The target is a Knr4/Smi1-like domain-containing protein.

Target sequence: MKTLGLLTEKEWPHGFRYPRQFNRIVELRLIELEPWYFLKGQPLREAMAGLTERYPARQLVPFARRQDNDDVACWDVGKGDEVFVIHDFASPGWEQRAQFASFYDWLRRAVEDFIEFDS

Starting antibody Fv, with each chain numbered sequentially: VH: EVQLVESGGGLVQPGRSLRLSCTASGFKLKHHEMSWVRQAPGKGLEWVAEILTKSPDYHTEYAESVKGRFTISRDDSKSIVYLQMNSLRTEDTALYYCTRPPVYHAGYYGPPEFNDPVWGKGTTVTVSS VL: DIQMTQSPSSVSASVGDRVTITCRASQSSSIYVNWYQQKPGKAPKLLIYANSNLQSGVPSRFSGSGSGTDFTLTISSLQPEDFASYFCQQGYSFRYTFGGGTKVEME

In silico complex, binder last:
């Protein structure tokens, strides 16, 4: 069951831990919400490396991305459990589209995004 | 076939308004962010405005040169993107392109239409006395 | 906003020549640069994305390189259809900017 391909503790940036709310959703396998898809395995590592290269002034840890655009939901290490929606490949300083106080606050929006995408 | 067709350009006096339309076909507009890019005669390209999808609220961004004067909007049910241009100035004279930016991650998960940029042929706006 | 200074503004060349076009960014952040070809009366056509990736359907004589503040488009052996204007672009959404362009003309 550890085979979802999330970051291992050796891979965590210094000061990073997965939030409890995120671990709960992963345990329940509630990880597919079109247009949001949770990142895992090699795609997760590639997304993280790319974000580090493009936005070196931040320390972004991605957990989900949209299929229909280049938005990525991330934590920013040192900014607690807040979730940031990053429009990847935007010019540095213009990448942040949204901010949520917690993973569950983002999840509420992700469910609304699913409902609207399907309507 | 994926297409973007701009219309609504013309000759207008400074201070007047025009509304450009961009009609999309061959893809579902509601799934795509859209932009306007302009090119003044003999000059390079300039990004003008961008509008996101409905979620959360059709967020928009503008170049500083047009902010407060131009409004980008969309009607996904008609597959049309608009650019309302108010208080036009001579420096707004340009060929205006409607564009669909690529989704660089789509090559791993999505249909090809998310993967390539699309440009229309443009519509000419001339602002002169 | 990041300014892109493109050079040269024009170049005269013959079929078979190697042509090199450069763009310099005003900031040394990690920048994602695209290159476009534009013929008179036509919309820009994407050649290179993310600094060095060749767009589908673009001939391999086109290549991109660079990092930091300096980026280069190279045409290894100019063909008759390559006489056109070329533009670099940083970013691809929100506040993206273009170089001033380079016109490649027949000598």
């Amino acid at each position: 069951m550890k085979t979802l391909g999330l970051l291992t503790e050796k891979e965590w940036p210094h000061g990073f831990r997965y939030p409890r709310q995120f671990n709960r959703i992963v345990e329940l396998r509630l990880i597919e919400l079109e247009p949001w898809y949770f990142l895992k395995g090699q795609p997760l590592r590639e997304a993280m490396a790319g974000l580090t290269e493009r936005y070196p002034a931040r320390q972004l840890v991605p957990f989900a991305r949209r299929q229909d655009n280049d938005d990525v939901a991330c934590w920013d290490v040192g900014k607690g459990d807040e979730v940031f929606v990053i429009h990847d490949f935007a010019s540095p300083g213009w990448e942040q589209r949204a901010q949520f106080a917690s993973f569950y606050d983002w999840l509420r929006r992700a469910v609304e995004d699913f409902i609207e995408f399907d309507s | 076939e994926v297409q973007l067709v701009e219309s609504g350009g013309g000759l207008v006096q400074p201070g007047r308004s025009l509304r450009l339309s961009c009609t999309a076909s061959g893809f579902k507009l509601k799934h795509h962010e859209m932009s306007w890019v302009r090119q003044a005669p003999g000059k390079g390209l300039e990004w003008v405005a961008e509008i996101l999808t409905k979620s959360p609220d059709y967020h928009t961004e503008y170049a500083e040169s047009v902010k407060g004067r131009f409004t980008i909007s969309r009607d996904d049910s008609k597959s049309i993107v608009y650019l309302q241009m108010n208080s036009l100035r001579t420096e707004d004279t340009a060929l205006y392109y409607c564009t669909r930016p690529p989704v660089y991650h789509a090559g791993y998960y999505g249909p090809p239409e998310f993967n390539d940029p699309v440009w229309g042929k443009g519509t000419t706006v001339t602002v002169s006395s | 906003d990041i300014q892109m200074t493109q050079s040269p503004s024009s170049v005269s060349a013959s079929v078979g020549d190697r042509v090199t076009i450069t763009c310099r960014a005003s900031q040394s952040s990690s920048i994602y640069v695209n290159w476009y070809q534009q013929k008179p009366g036509k919309a820009p056509k994407l050649l290179i994305y993310a600094n060095s990736n060749l767009q589908s359907g673009v001939p391999s004589r086109f290549s991109g390189s660079g990092s930091g503040t300096d980026f280069t488009l190279t045409i290894s052996s100019l063909q008759p259809e390559d006489f056109a204007s070329y533009f670099c672009q940083q970013g691809y959404s929100f506040r993206y900017t273009f170089g001033g362009g380079t016109k490649v003309e027949m000598e």

All structures and effects on binding here are computational predictions, not measurements.

## Variant 1: light 95

For R to P at light position 95, the model predicts impaired binding. Light R95, in CDR-L3, has no steady contact with the target, yet with proline there the antibody cannot be placed confidently. Lost contacts at this position cannot explain that. Proline restricts the backbone and removes its NH, so it may distort the loop. The starting design remains the parent.

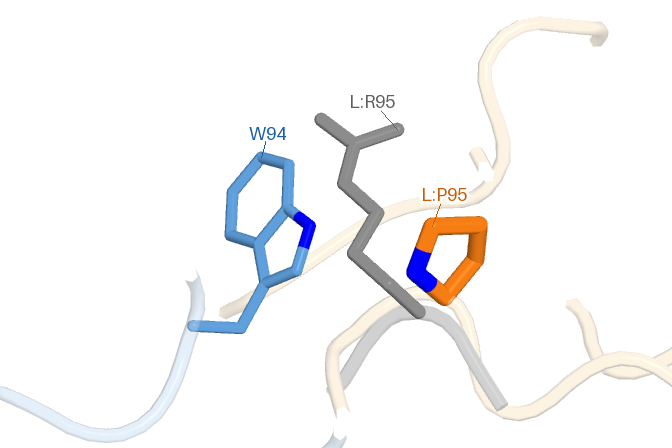
R to P at light position 95 near target W94, overlaid on the parent's pose, with the old side chain gray, the new one orange and target residues blue. The close-ups each come from a single predicted structure, whose polar contacts are dashed; the text goes by what most predictions agree on, which may be fewer bonds.

## Variant 2: heavy 104 and 114

Y to F at heavy position 104, together with F to M at heavy position 114, seems unfavorable to predicted binding. In the parent's CDR-H3, Y104 rests against target F89 and makes a backbone hydrogen bond to target D70, while heavy F114 lies against target D68. The variant has no reliable pose. Losing either the hydroxyl or the aromatic ring could be responsible, and neither mutation is kept.

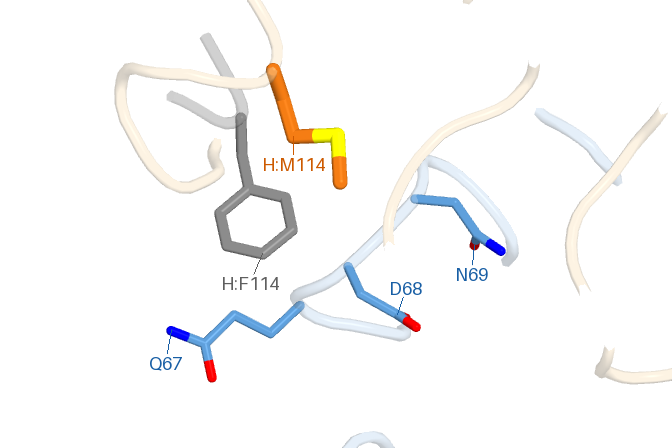
F to M at heavy position 114, overlaid on the parent's pose, with target Q67, D68 and N69.

## Variant 3: light 30

With S to H at light position 30, predicted binding stays close to the parent's. This CDR-L1 serine touches target E53 and R54 and hydrogen bonds to the E53 backbone. The larger histidine meets target P56 and P92 instead, and heavy H105 gains a hydrogen bond to the backbone of target R66. The exchange appears roughly even, and serine stays.

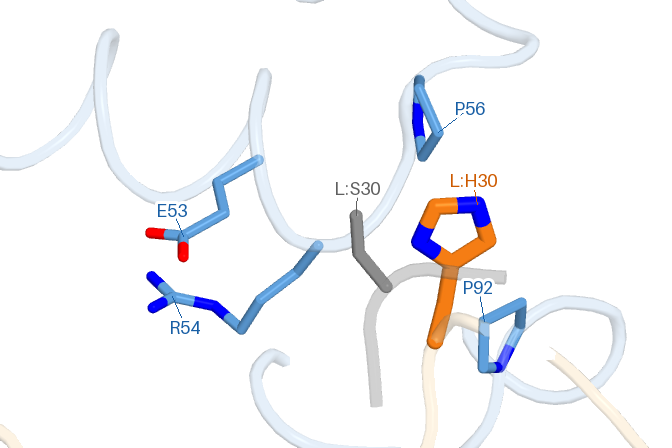
S to H at light position 30, with target E53, R54, P56 and P92.

## Variant 4: heavy 52

The model gives essentially unaltered binding for L to F at heavy position 52. In CDR-H2, leucine only grazes target R97, whereas phenylalanine packs against both R97 and H87. An aromatic ring is a reasonable partner for these flat side chains, but added contact does not always bring a gain. The parent keeps leucine.

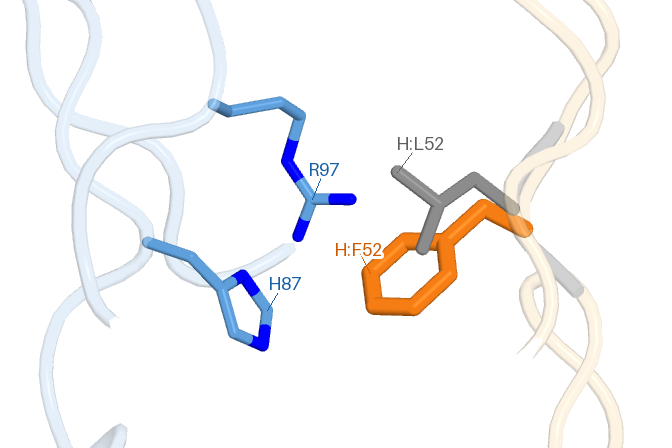
L to F at heavy position 52, with target H87 and R97.

## Variant 5: heavy 50

Placed in the parent, E to D at heavy position 50 appears favorable to predicted binding. Neither acid makes steady contact with the target from this CDR-H2 position. Elsewhere, heavy H105 gains packing and a hydrogen bond with target D88. Shortening the side chain while keeping its charge may let the neighboring loop settle differently. This variant becomes the parent.

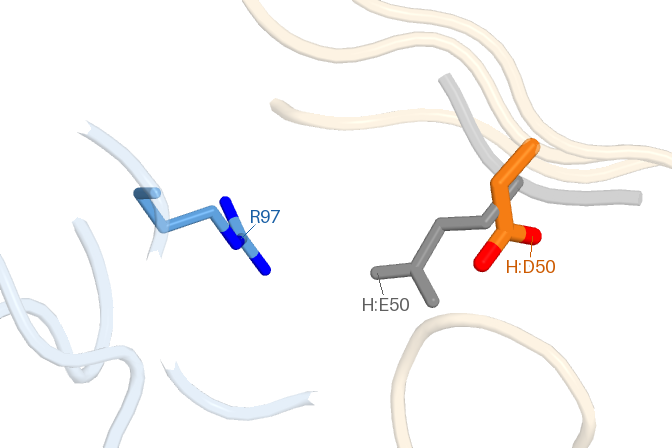
E to D at heavy position 50, with target R97.

## Variant 6: heavy 52

After L to V at heavy position 52, modelled binding is about the same. Leucine lies against target R97 in the current parent, and the smaller valine preserves that contact. Heavy P56 also reaches target R97, and heavy E61 meets target W94, without evident benefit. Position 52 seems to accept hydrophobic side chains of several sizes. Leucine stays.

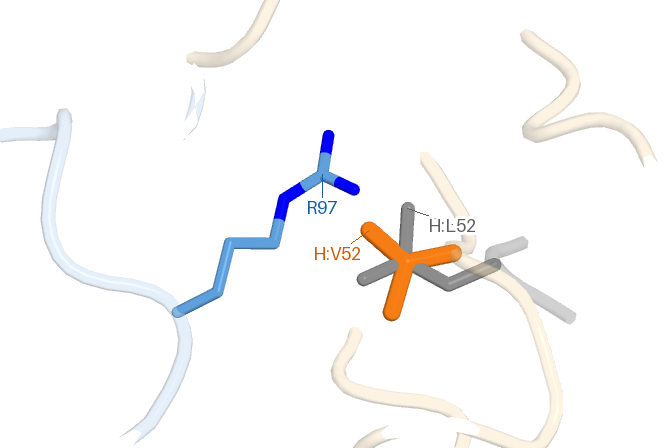
L to V at heavy position 52, with target R97.

## Variant 7: heavy 114

For F to W at heavy position 114, the model predicts little change in binding. Both rings pack against target Q67 and D68. Heavy Y108 picks up contacts with target P43 and E46, and heavy Y109 with target Y37, but heavy H105 loses its packing against target D70 and its hold on D88. These gains and losses may cancel, and the mutation is set aside.

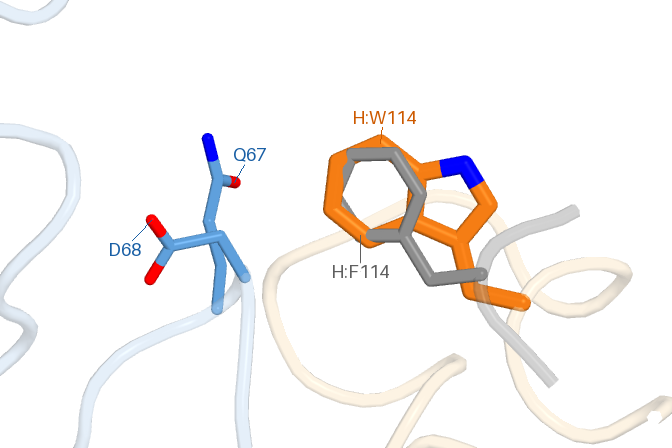
F to W at heavy position 114, with target Q67 and D68.

## Variant 8: heavy 54 and 114

K to Q at heavy position 54, paired with F to Y at heavy position 114, seems inconsequential for predicted binding. Lysine forms a salt bridge with target E116, while neutral glutamine only brushes E116 and R109. Tyrosine keeps the contact with target Q67 but not D68. The salt bridge looks dispensable, at least in this pairing. Neither mutation is carried forward.

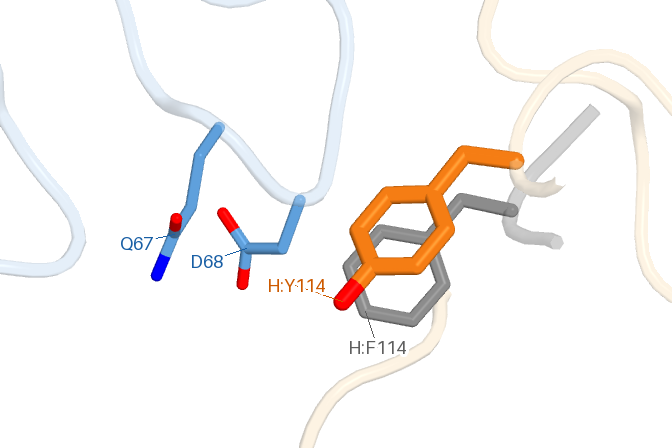
F to Y at heavy position 114, with target Q67 and D68.

## Variant 9: light 94

With F to Y at light position 94, computed binding holds about level. Phenylalanine lies against target R97, whereas the more polar tyrosine only skims target W94. Light Y32 also loses its packing against target R54, and light Q90 its hydrogen bond to target S91. The contacts do not explain why these losses cost so little. Phenylalanine is retained.

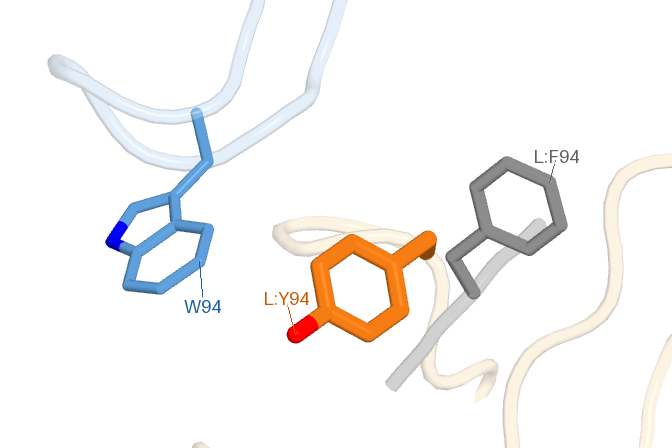
F to Y at light position 94 near target W94, with the parent overlaid on the variant's pose.

## Variant 10: heavy 56 and light 95

The model predicts improved binding for P to Y at heavy position 56 combined with R to H at light position 95. In CDR-H2, proline offers only a backbone hydrogen bond to target R109. Tyrosine packs against target D71, V85, R97 and A98 and hydrogen bonds to D71, matching a partly nonpolar, partly charged surface. At light position 95, both arginine and histidine rest against target W94.

New hydrogen bonds also link the heavy S55 backbone to target R109, light S30 to the backbone of target R54, and light Y92 to target H87. The contacts suggest a role for the new tyrosine, but this variant cannot divide the credit. Both mutations enter the parent.

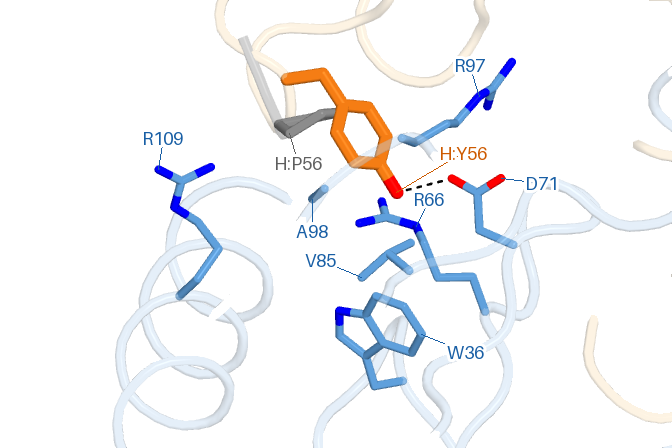
P to Y at heavy position 56, with target residues including D71, V85, R97, A98 and R109.

## Variant 11: heavy 56

Y to V at heavy position 56 appears strongly unfavorable to predicted binding. Valine is short and has no hydroxyl, and it scarcely reaches target D71 and R97. Hydrogen bonds also disappear between heavy S55 and target D113, light Y32 and target E53, and light Y92 and target H87. This single mutation suggests that heavy Y56 is an anchor that steadies contacts on both chains. Tyrosine stays.

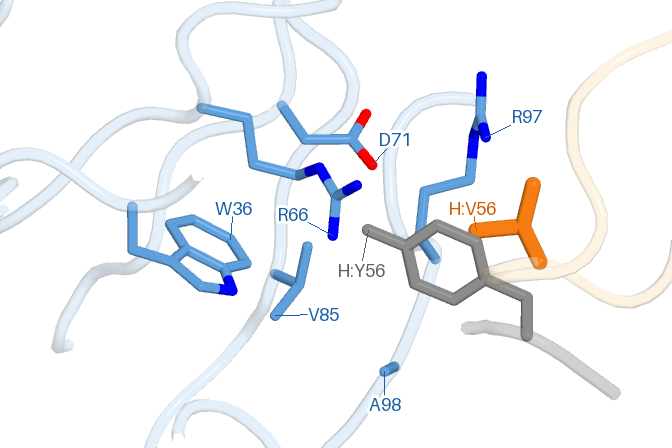
Y to V at heavy position 56, with target W36, R66, D71, V85, R97 and A98.

## Variant 12: heavy 114

With F to Y at heavy position 114 alone, predicted binding is much like the parent's. Either ring lies against target D68, so the hydroxyl seems to add little. Light Y32 loses its hydrogen bond to target E53, and light Y92 those to target H87 and the D88 backbone, at no clear cost. The parent is unchanged.

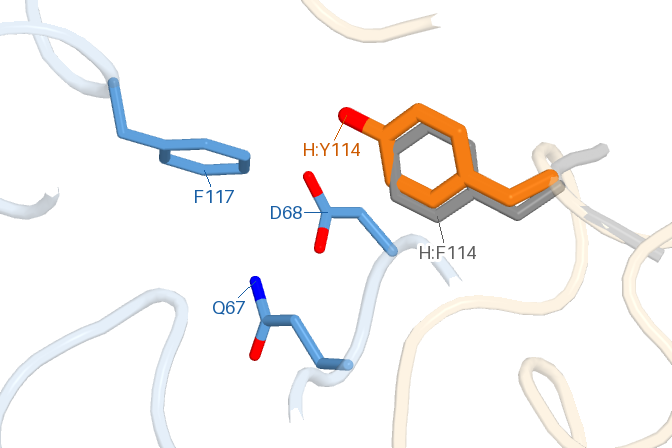
F to Y at heavy position 114, with target Q67, D68 and F117.

## Variant 13: light 92

For Y to G at light position 92, the model gives roughly unaltered binding. This CDR-L3 tyrosine packs against target D70, H87 and F89 and hydrogen bonds to D70, H87 and the D88 backbone. Glycine makes only a backbone-to-backbone hydrogen bond with target F89, and heavy S55 loses its bond to target R66.

New packing of heavy Y104 against target D70 and light S93 against target H87 may compensate. A residue with many contacts is not necessarily essential, though the parent keeps this one.

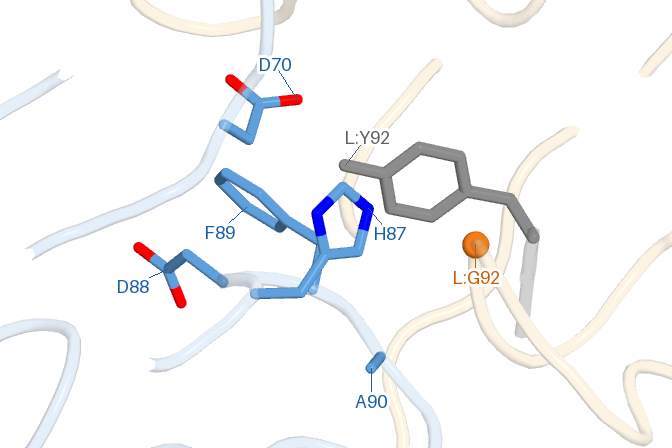
Y to G at light position 92, with target D70, H87, D88, F89 and A90.

## Variant 14: heavy 31 and 103

H to V at heavy position 31, together with V to Y at heavy position 103, seems to matter little for predicted binding. In CDR-H1, histidine rests against target F117, while valine makes only glancing contact with F117 and D68. In CDR-H3, tyrosine keeps valine's contacts with target D68 and N69 and extends to D70. Light S30 and Y92 lose hydrogen bonds to the target's R54 backbone and H87, respectively. The mutations may be individually neutral or may offset each other, and neither is kept.

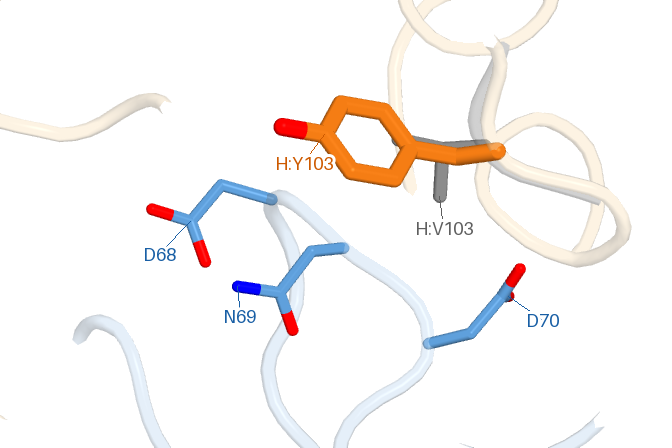
V to Y at heavy position 103, with target D68, N69 and D70.

## Variant 15: heavy 108

With Y to R at heavy position 108, predicted binding improves greatly over the parent's. This CDR-H3 tyrosine hardly reaches target E46. Arginine forms a salt bridge with target E32, packs against Y37 and Q67, and hydrogen bonds to Q67. Its length and positive charge probably suit a site where an acid lies beside aromatic and amide groups.

The backbones of heavy H105 and G107 gain hydrogen bonds to target R65 and Y37, respectively, and heavy K30 gains one to target S119. The gains apparently outweigh lost contacts between heavy S55 and target R66, heavy Y109 and target R65, and heavy F114 and target D68. This variant becomes the parent.

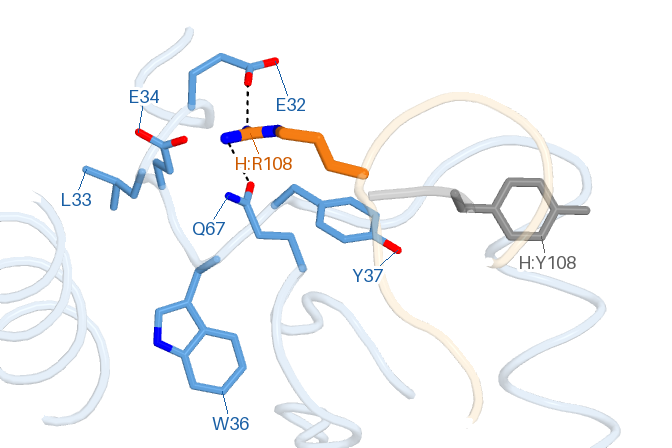
Y to R at heavy position 108 near target E32, Y37 and Q67, with the parent overlaid on the variant's pose.

## Variant 16: light 91

The model predicts greatly impaired binding for G to L at light position 91. Glycine lightly touches target F89 and S91. Leucine hydrogen bonds to S91 through its backbone, but the antibody shifts on the target. Although heavy H31, S55 and H105 gain contacts, heavy Y56 loses its packing against target D71, and heavy G107 its hydrogen bonds to target Y37 and Q67. The added bulk probably cannot fit without disturbing these heavy chain contacts. Glycine stays.

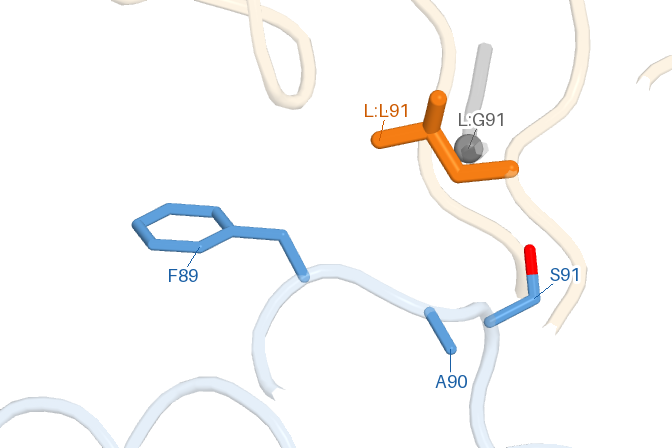
G to L at light position 91, with target F89, A90 and S91.

## The resulting design

Variant 15 is the best overall, with far better predicted binding than the start and a confidently modelled interface. It carries E to D at heavy position 50, P to Y at heavy position 56, Y to R at heavy position 108 and R to H at light position 95.

Final sequence: VH: EVQLVESGGGLVQPGRSLRLSCTASGFKLKHHEMSWVRQAPGKGLEWVADILTKSYDYHTEYAESVKGRFTISRDDSKSIVYLQMNSLRTEDTALYYCTRPPVYHAGRYGPPEFNDPVWGKGTTVTVSS VL: DIQMTQSPSSVSASVGDRVTITCRASQSSSIYVNWYQQKPGKAPKLLIYANSNLQSGVPSRFSGSGSGTDFTLTISSLQPEDFASYFCQQGYSFHYTFGGGTKVEME

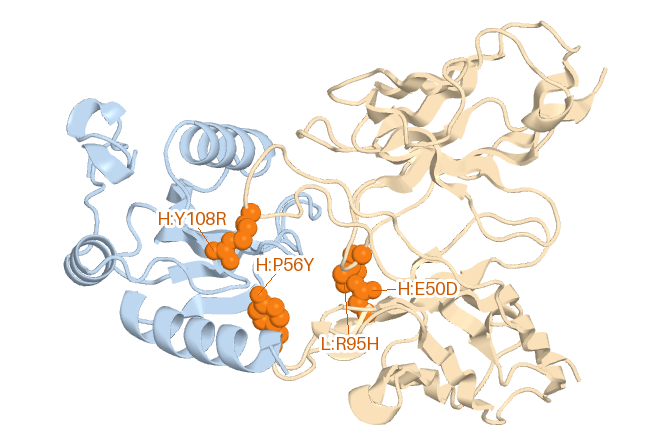
The whole final complex, with the target pale blue, the binder pale orange and side chains that differ from the start as orange spheres.

## What this target wants

The predictions most clearly favor two heavy chain side chains. Tyrosine at position 56 offers a ring to target V85, R97 and A98 and a hydrogen bond to D71. Arginine at position 108 brings a positive charge to target E32 and lies against Y37 and Q67. Alongside it, the backbones of heavy Y104, H105 and G107 hydrogen bond to the target stretch from R65 to D70.

The predictions also prefer aspartate to glutamate at heavy position 50, apparently for an indirect reason, and glycine to leucine at light position 91. Histidine at light position 95 is compatible, though its own contribution is unresolved. There is latitude among hydrophobic residues at heavy position 52 and aromatic ones at heavy position 114, and light positions 30, 92 and 94 tolerate the mutations tried.

The changes to avoid, according to the model, are shrinking heavy Y56 to valine, adding bulk at light position 91, placing proline at light position 95, and pairing phenylalanine at heavy position 104 with methionine at heavy position 114.